Nanobody swaps against a PTS EIIB type-2 domain

A methionine on a surface helix marked the modelled binding site on the target, a PTS EIIB type-2 domain-containing protein from Actinomycetes. Two alanines and an acidic pair followed it along the helix, and a short hydrophobic strand ran alongside. All structures and binding verdicts here came from computation, not experiment.

Target sequence: MIQIATVCGMGLGTSMMLANQVRAMCEDAGIAAKVQPVDLGSFKSQPSDIVVTTTAMAKNVEGTKAVVVLIDNLIDKNEVKTKVMAAVDEFNNR

Starting nanobody (VHH): QWQLVESGGGLVQAGGSLRLSCTASGFTFSSASMGWYRQTAGNEREWVAFITRSGRTFYADSVKGRFTISRDNAKNTVYLQMNSLKPEDTAVYYCATHVREGNPLTDYWGQGTPVTVSS

A model of the two together, with the target as the first chain:
């Protein structure tokens, strides 16, 4: 089961909103994934396979082994969907 | 270095069909997922279809049942077969990929191919 973390510097509420979008996409696509919002302080202690975050947060997640997805526009559901689908495909074919 | 080139766009009557092609060079096509997007003037790009490296397909609700994405890895090409076209399908169509060359994923976009559907 793929572990997906959502991290957002605008507080846990916005990373929860992103997690809900990613979770809905995974369910609709038939992808077995556990999606959890993670605050930045907890990120390094909580291993994940994929991290979905914003372009502004890119330096804060450097060094992770997870596949990193950067979102430019958090309200663009198509950007989130297509980039997460690409990351899942990359992870499954590592 | 990495290039995506779309072709097959043009003018077509409503109810007609077009087949778009996107040929890739400069990366290993068989290890990349591919997508099609479209954009009308003054609007953000809209996702249309996606195909995984193994051939699993996904579609936007507005095109399900009318559009088919497929790939030919031997030709480094992804296709979008567009049937039952409507005037609202008028847009510039782009192919794109989101690949791991490191972290984060890197985005590559084609230049676009215009499609006009007349009523």

Residues were numbered sequentially along each chain, not by an antibody scheme. In the starting model, binder Trp47, Phe50 and Phe58 gathered around that methionine, Met85. CDR2 reached the target's Asp89 and Glu90, while CDR3 lay between the helix and the strand from Val67 to Leu70. Each trial was made on, and compared with, the working design, meaning the best one so far.

Trial 1. The F50E variant was predicted to lose affinity. Phe50 in CDR2 had rested on target Met85, and the variant could not be placed reliably. A carboxylate was probably a poor substitute for an aromatic ring against this nonpolar side chain. Phe50 stayed.

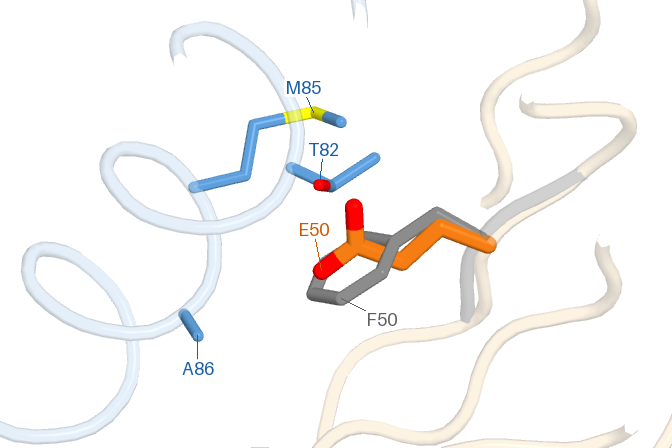
F50E laid onto the earlier pose, with the old side chain gray, the new one orange and target Thr82, Met85 and Ala86 blue. Dashes in these pictures mark polar contacts in a single prediction; some don't hold up in repeat predictions, and the text doesn't count them.

Trial 2. Variant H98F/N103Y/L105V showed a computed loss in affinity and was dropped. In CDR3, His98 had touched target Thr82, Lys83 and Ala86, Asn103 had hydrogen-bonded to the backbone of target Ala66 and Val68, and Leu105 had sat between strand and helix. With no dependable pose, the loss could not be assigned to one swap.

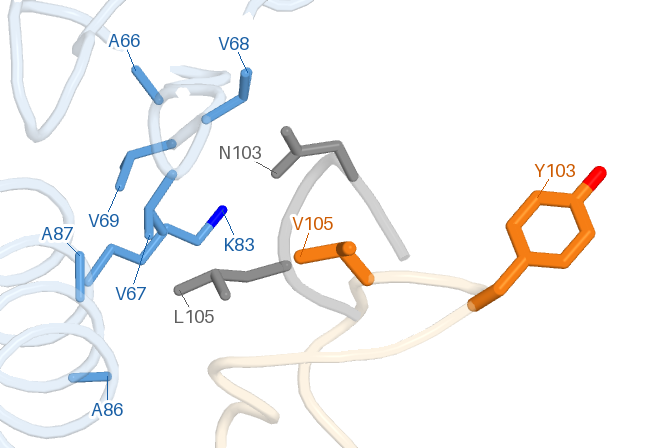
N103Y and L105V laid onto the earlier pose, near target Ala66, Val67, Val68 and Ala87.

Trial 3. The predicted outcome of P104M was essentially no change in binding. Methionine covered target Val68 and Leu70 as proline had, so the longer chain apparently added little. Binder Asn103 rearranged its contact with Val68 and gained a hydrogen bond to the backbone of target Thr64. The working design kept Pro104.

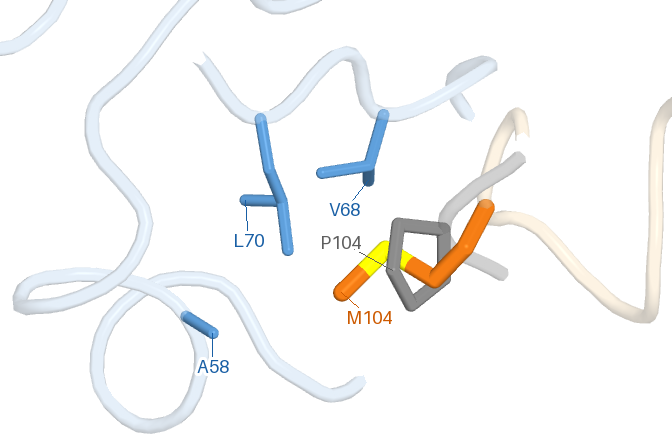
P104M beside target Ala58, Val68 and Leu70.

Trial 4. Against the working design, the modelled binding of F50I was judged worse. No clear pose emerged, and the swap was discarded. Since both isoleucine and glutamate fell short, hydrophobicity alone seemed insufficient: target Met85 may have suited the broad, flat face of phenylalanine.

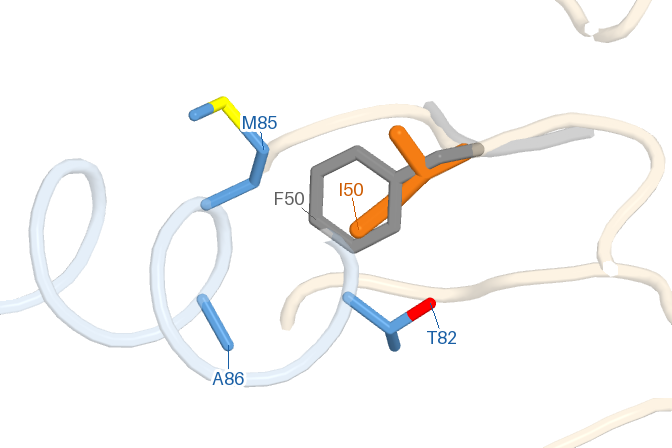
F50I with target Thr82, Met85 and Ala86.

Trial 5. For H98D/R100F/P104F, the computed verdict was a loss, and nothing was kept. The swaps put an acid where His98 had met the target helix, removed a positive charge beside target Glu90, and replaced the proline on target Val68 and Leu70 with a bulky ring. The variant's placement was too uncertain to separate these effects.

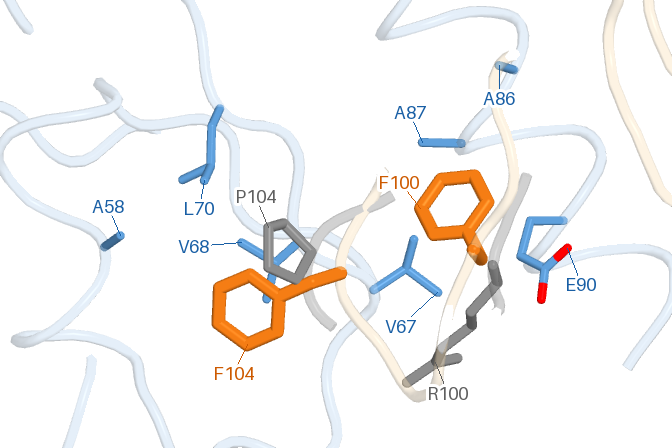
R100F and P104F near target Val67, Val68, Leu70 and Glu90.

Trial 6. The T52V/N103F/D107N variant was predicted to bind less tightly and was set aside. Thr52 had touched target Asp89, Asn103 had bonded to the target backbone, and Asp107 had formed a salt bridge with target Lys83. Each swap removed polarity or charge beside a polar partner, a plausible cost, although no trustworthy pose confirmed it.

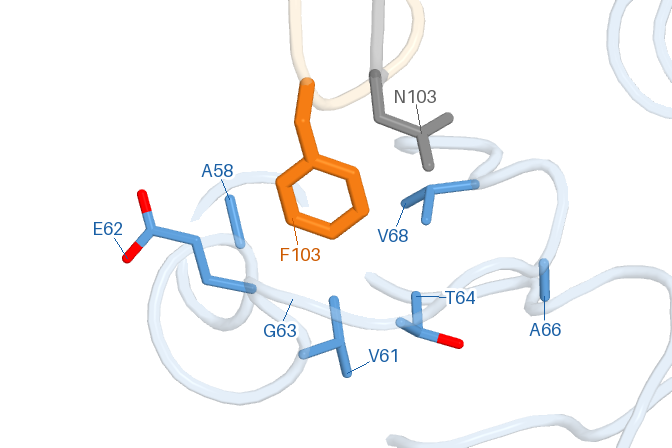
N103F near target Thr64, Ala66 and Val68.

Trial 7. Variant L105V gave a modelled drop in affinity. Leu105 had nestled against target Val67, Ala86 and Ala87 while its backbone paired with target Val68. The variant had no settled pose, but valine, one carbon smaller, probably underfilled the space over the two alanines. Leucine remained.

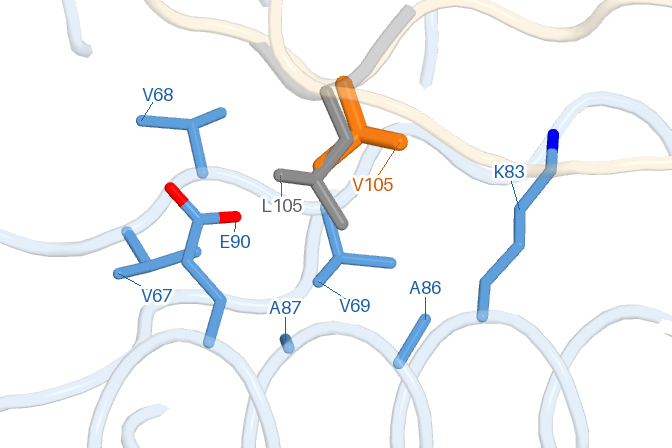
L105V among target Val67, Val68, Ala86 and Ala87.

Trial 8. The expected outcome of T52S/R53G/L105F was weaker binding, so none of it was adopted. Glycine removed the side chain through which Arg53 had formed salt bridges with target Asp89 and Glu90, and phenylalanine may have crowded the space that had held Leu105. Without a reliable model, any of the three swaps could have contributed.

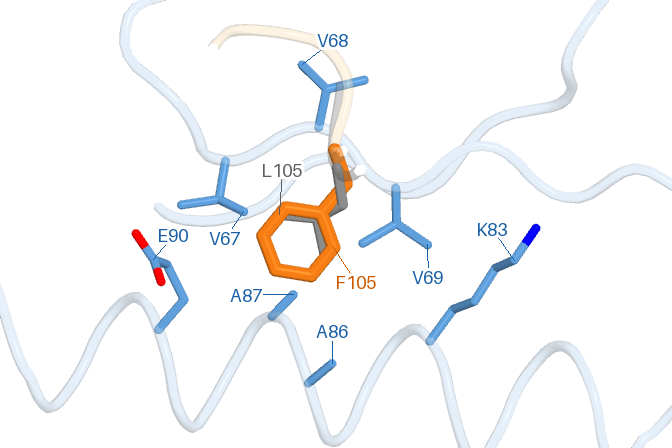
L105F among target Val67, Val68, Ala86 and Ala87.

Trial 9. Compared with the working design, F58N was predicted to bind better. Phe58 had leaned on target Ala29 and Met85, whereas asparagine only grazed Ala29. Elsewhere, binder Arg100 gained a hydrogen bond to the backbone of target Lys65. The reduced local contact did not explain the gain. F58N was carried forward.

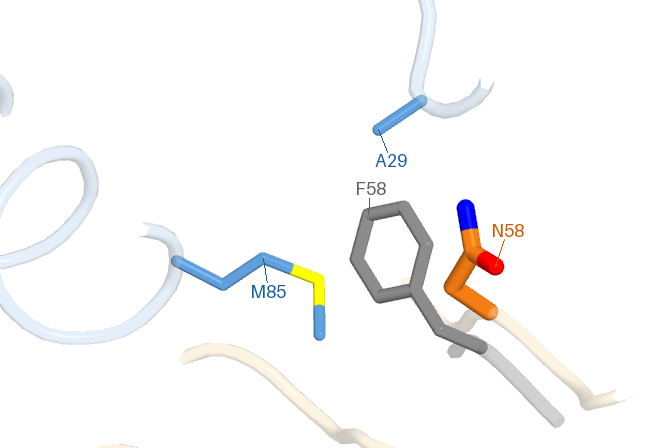
F58N beside target Ala29 and Met85.

Trial 10. For R100A, the predicted verdict was a loss. Arg100 had lain against target Val67 and Glu90 and bonded to the backbone of target Lys65. The variant could not be positioned with confidence, but in this version of the loop, arginine's reach or charge seemed useful. The swap was not retained.

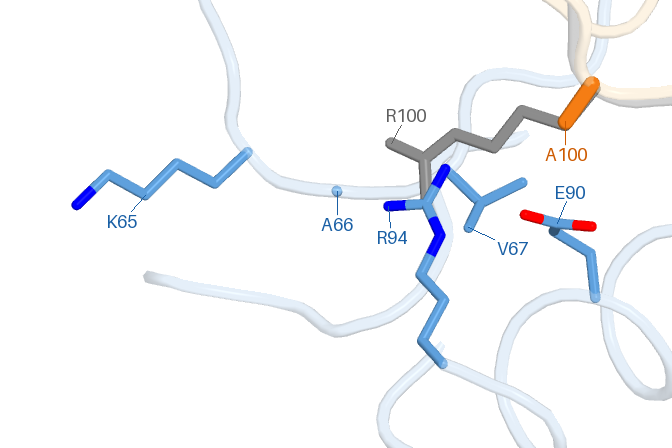
R100A near target Lys65, Val67 and Glu90.

Trial 11. The D107E variant was computed to lose affinity. Asp107 had made a salt bridge with target Lys83, but glutamate scarcely met that lysine. The charge was unchanged, so the extra methylene probably put the carboxylate out of position. Asp107 stayed.

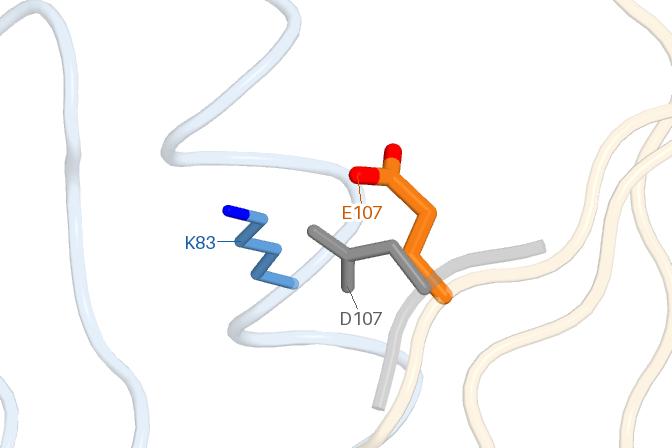
D107E beside target Lys83.

Trial 12. Variant N58I/H98Y/V99L showed a predicted fall in affinity and was dropped. Asn58 had only brushed target Ala29, His98 had contacted target Lys83 and Ala86, and binder Val99 had lacked a steady partner. The new pose was uncertain, and these contacts offered no clear explanation.

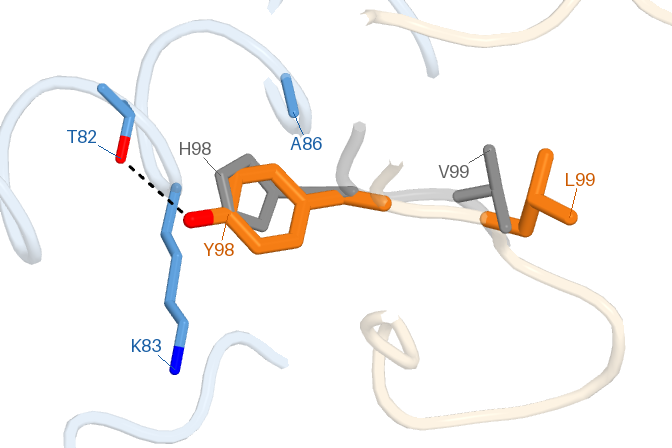
H98Y and V99L with target Thr82, Lys83 and Ala86.

Trial 13. The modelled outcome of R53A was a large loss of binding. Arg53 had formed salt bridges with target Asp89 and Glu90, touched target Asn93, and bonded to Asp89 through its own backbone. Alanine yielded no convincing pose. This single swap suggested that a long, positive side chain anchored CDR2 at the acidic end of the helix. Arg53 was kept.

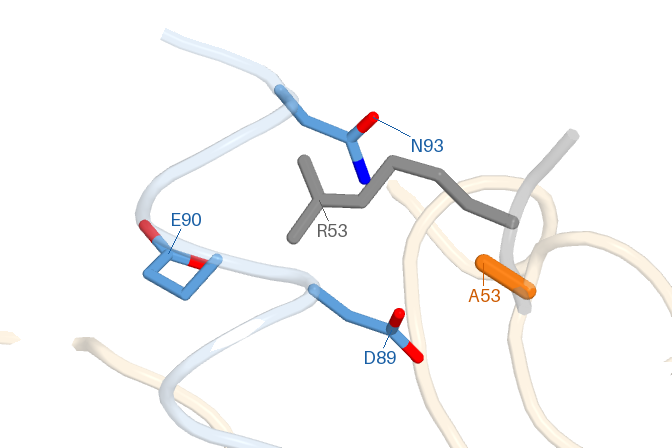
R53A with target Asp89, Glu90 and Asn93.

Trial 14. The predicted binding of S33Y/T52N/R53P was judged far worse, leaving the working design unchanged. All three original residues had touched target Asp89. Proline lacked both arginine's charge and a backbone NH. Losing Arg53 could have sufficed, but the unresolved pose left the other swaps' roles open.

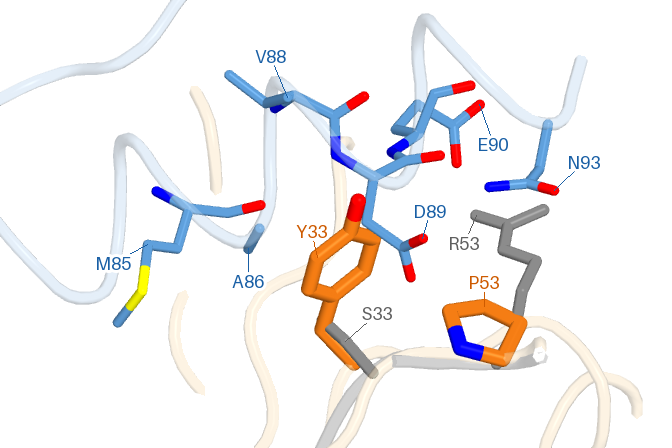
S33Y and R53P laid onto the earlier pose, near target Met85, Asp89, Glu90 and Asn93.

Trial 15. For R53I/R100W/D107Y, the computed verdict was a large loss. Three charged residues became neutral, removing the salt-bridge partners of target Asp89, Glu90 and Lys83, and no firm placement was found. Hydrophobic bulk apparently could not replace those pairings. The swaps were discarded.

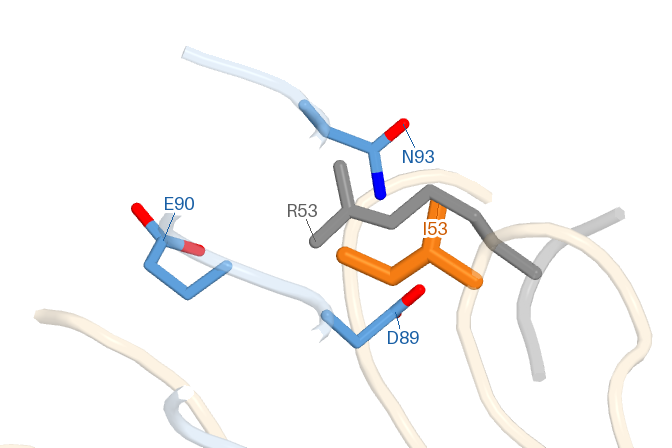
R53I with target Asp89, Glu90 and Asn93.

Trial 16. The M34N/H98Y/L105I variant was predicted to gain affinity. Tyr98 kept histidine's contacts with target Lys83 and Ala86 and added packing and a hydrogen bond with target Thr82. Ile105 preserved leucine's contacts, binder position 34 had no steady target contact before or after, and Arg100 lost its bond to target Lys65. Tyrosine was a plausible contributor, but it had also been present in the trial 12 loss and was never tested alone. All three swaps were carried forward.

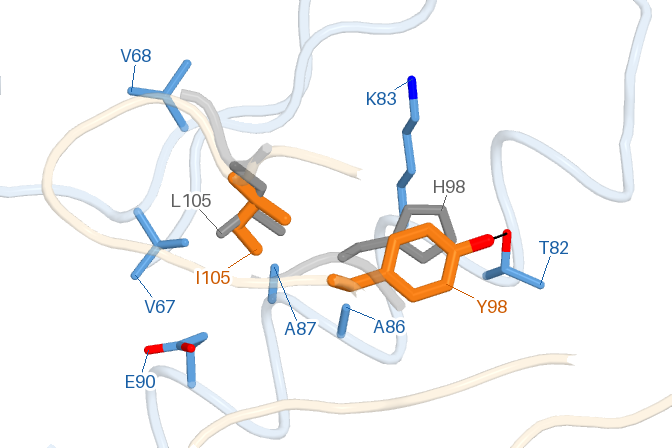
L105I and H98Y near target Val67, Thr82, Lys83 and Ala86.

Trial 17. Variant R100A/N103G/P104I showed a large computed gain in affinity. Ala100 still touched target Glu90 but gave up arginine's contacts with target Ala66 and Val67. Gly103 replaced asparagine's contacts with a backbone-to-backbone hydrogen bond to target Val68, and Ile104 covered target Val68 and Leu70, as proline had. Adding glycine and removing proline may have let the loop settle along the strand. Since R100A alone had been unfavorable, its effect seemed either to depend on context or to be outweighed. All three entered the working design.

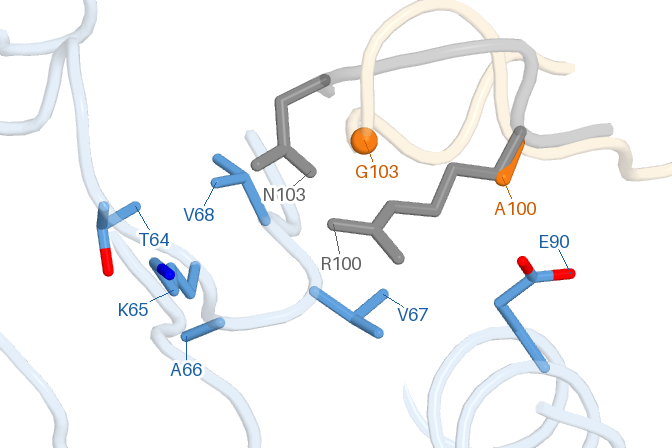
N103G and R100A near target Ala66, Val67, Val68 and Glu90.

Trial 18. The predicted outcome of S31L/Y98F/G103N was a loss of binding. Phe98 kept tyrosine's packing but lacked its hydrogen bond to target Thr82, and binder Tyr37 lost its bond to the backbone of target Asn78. Leu31 made no steady contact. Asn103 retained the strand pairing and added bonds to target Thr64 and Arg94, while binder Ser33 gained one to target Asp89, so new hydrogen bonds did not guarantee improvement. The missing hydroxyl or glycine may have mattered, but neither was isolated. The swaps were dropped.

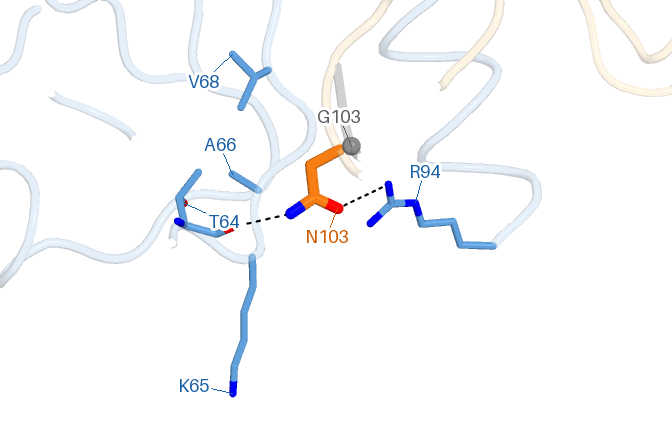
G103N near target Thr64, Ala66, Val68 and Arg94.

The best design overall came from trial 17. It carried M34N/F58N/H98Y/R100A/N103G/P104I/L105I, had a confidently modelled interface, and was predicted to bind far better than the start.

Final sequence: QWQLVESGGGLVQAGGSLRLSCTASGFTFSSASNGWYRQTAGNEREWVAFITRSGRTNYADSVKGRFTISRDNAKNTVYLQMNSLKPEDTAVYYCATYVAEGGIITDYWGQGTPVTVSS

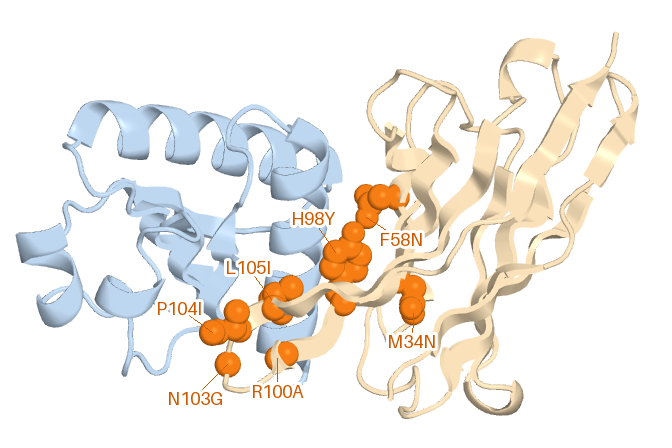
The final complex, with the target pale blue, the binder pale orange and side chains that differ from the start as orange spheres.

Along the target helix, the predictions favored aromatic packing flanked by matched charges. Binder Trp47 and Phe50 covered target Thr82 and Met85, while binder Tyr37 and Tyr98 hydrogen-bonded to Thr82. Binder Arg53 paired with target Asp89 and Glu90, and Asp107 with target Lys83. At binder position 58, asparagine was preferred to phenylalanine.

Along the target strand, the predictions favored backbone pairing with Val68 through binder Gly103 and Ile105, with Ile104 over Val68 and Leu70 and a leucine-sized aliphatic side chain at binder position 105. Ala100, Gly103 and Ile104 were supported only as a set. The models argued against removing binder Arg53 above all, and also against replacing Phe50 with an acidic or branched aliphatic residue, shrinking position 105 to valine, or lengthening Asp107 to glutamate.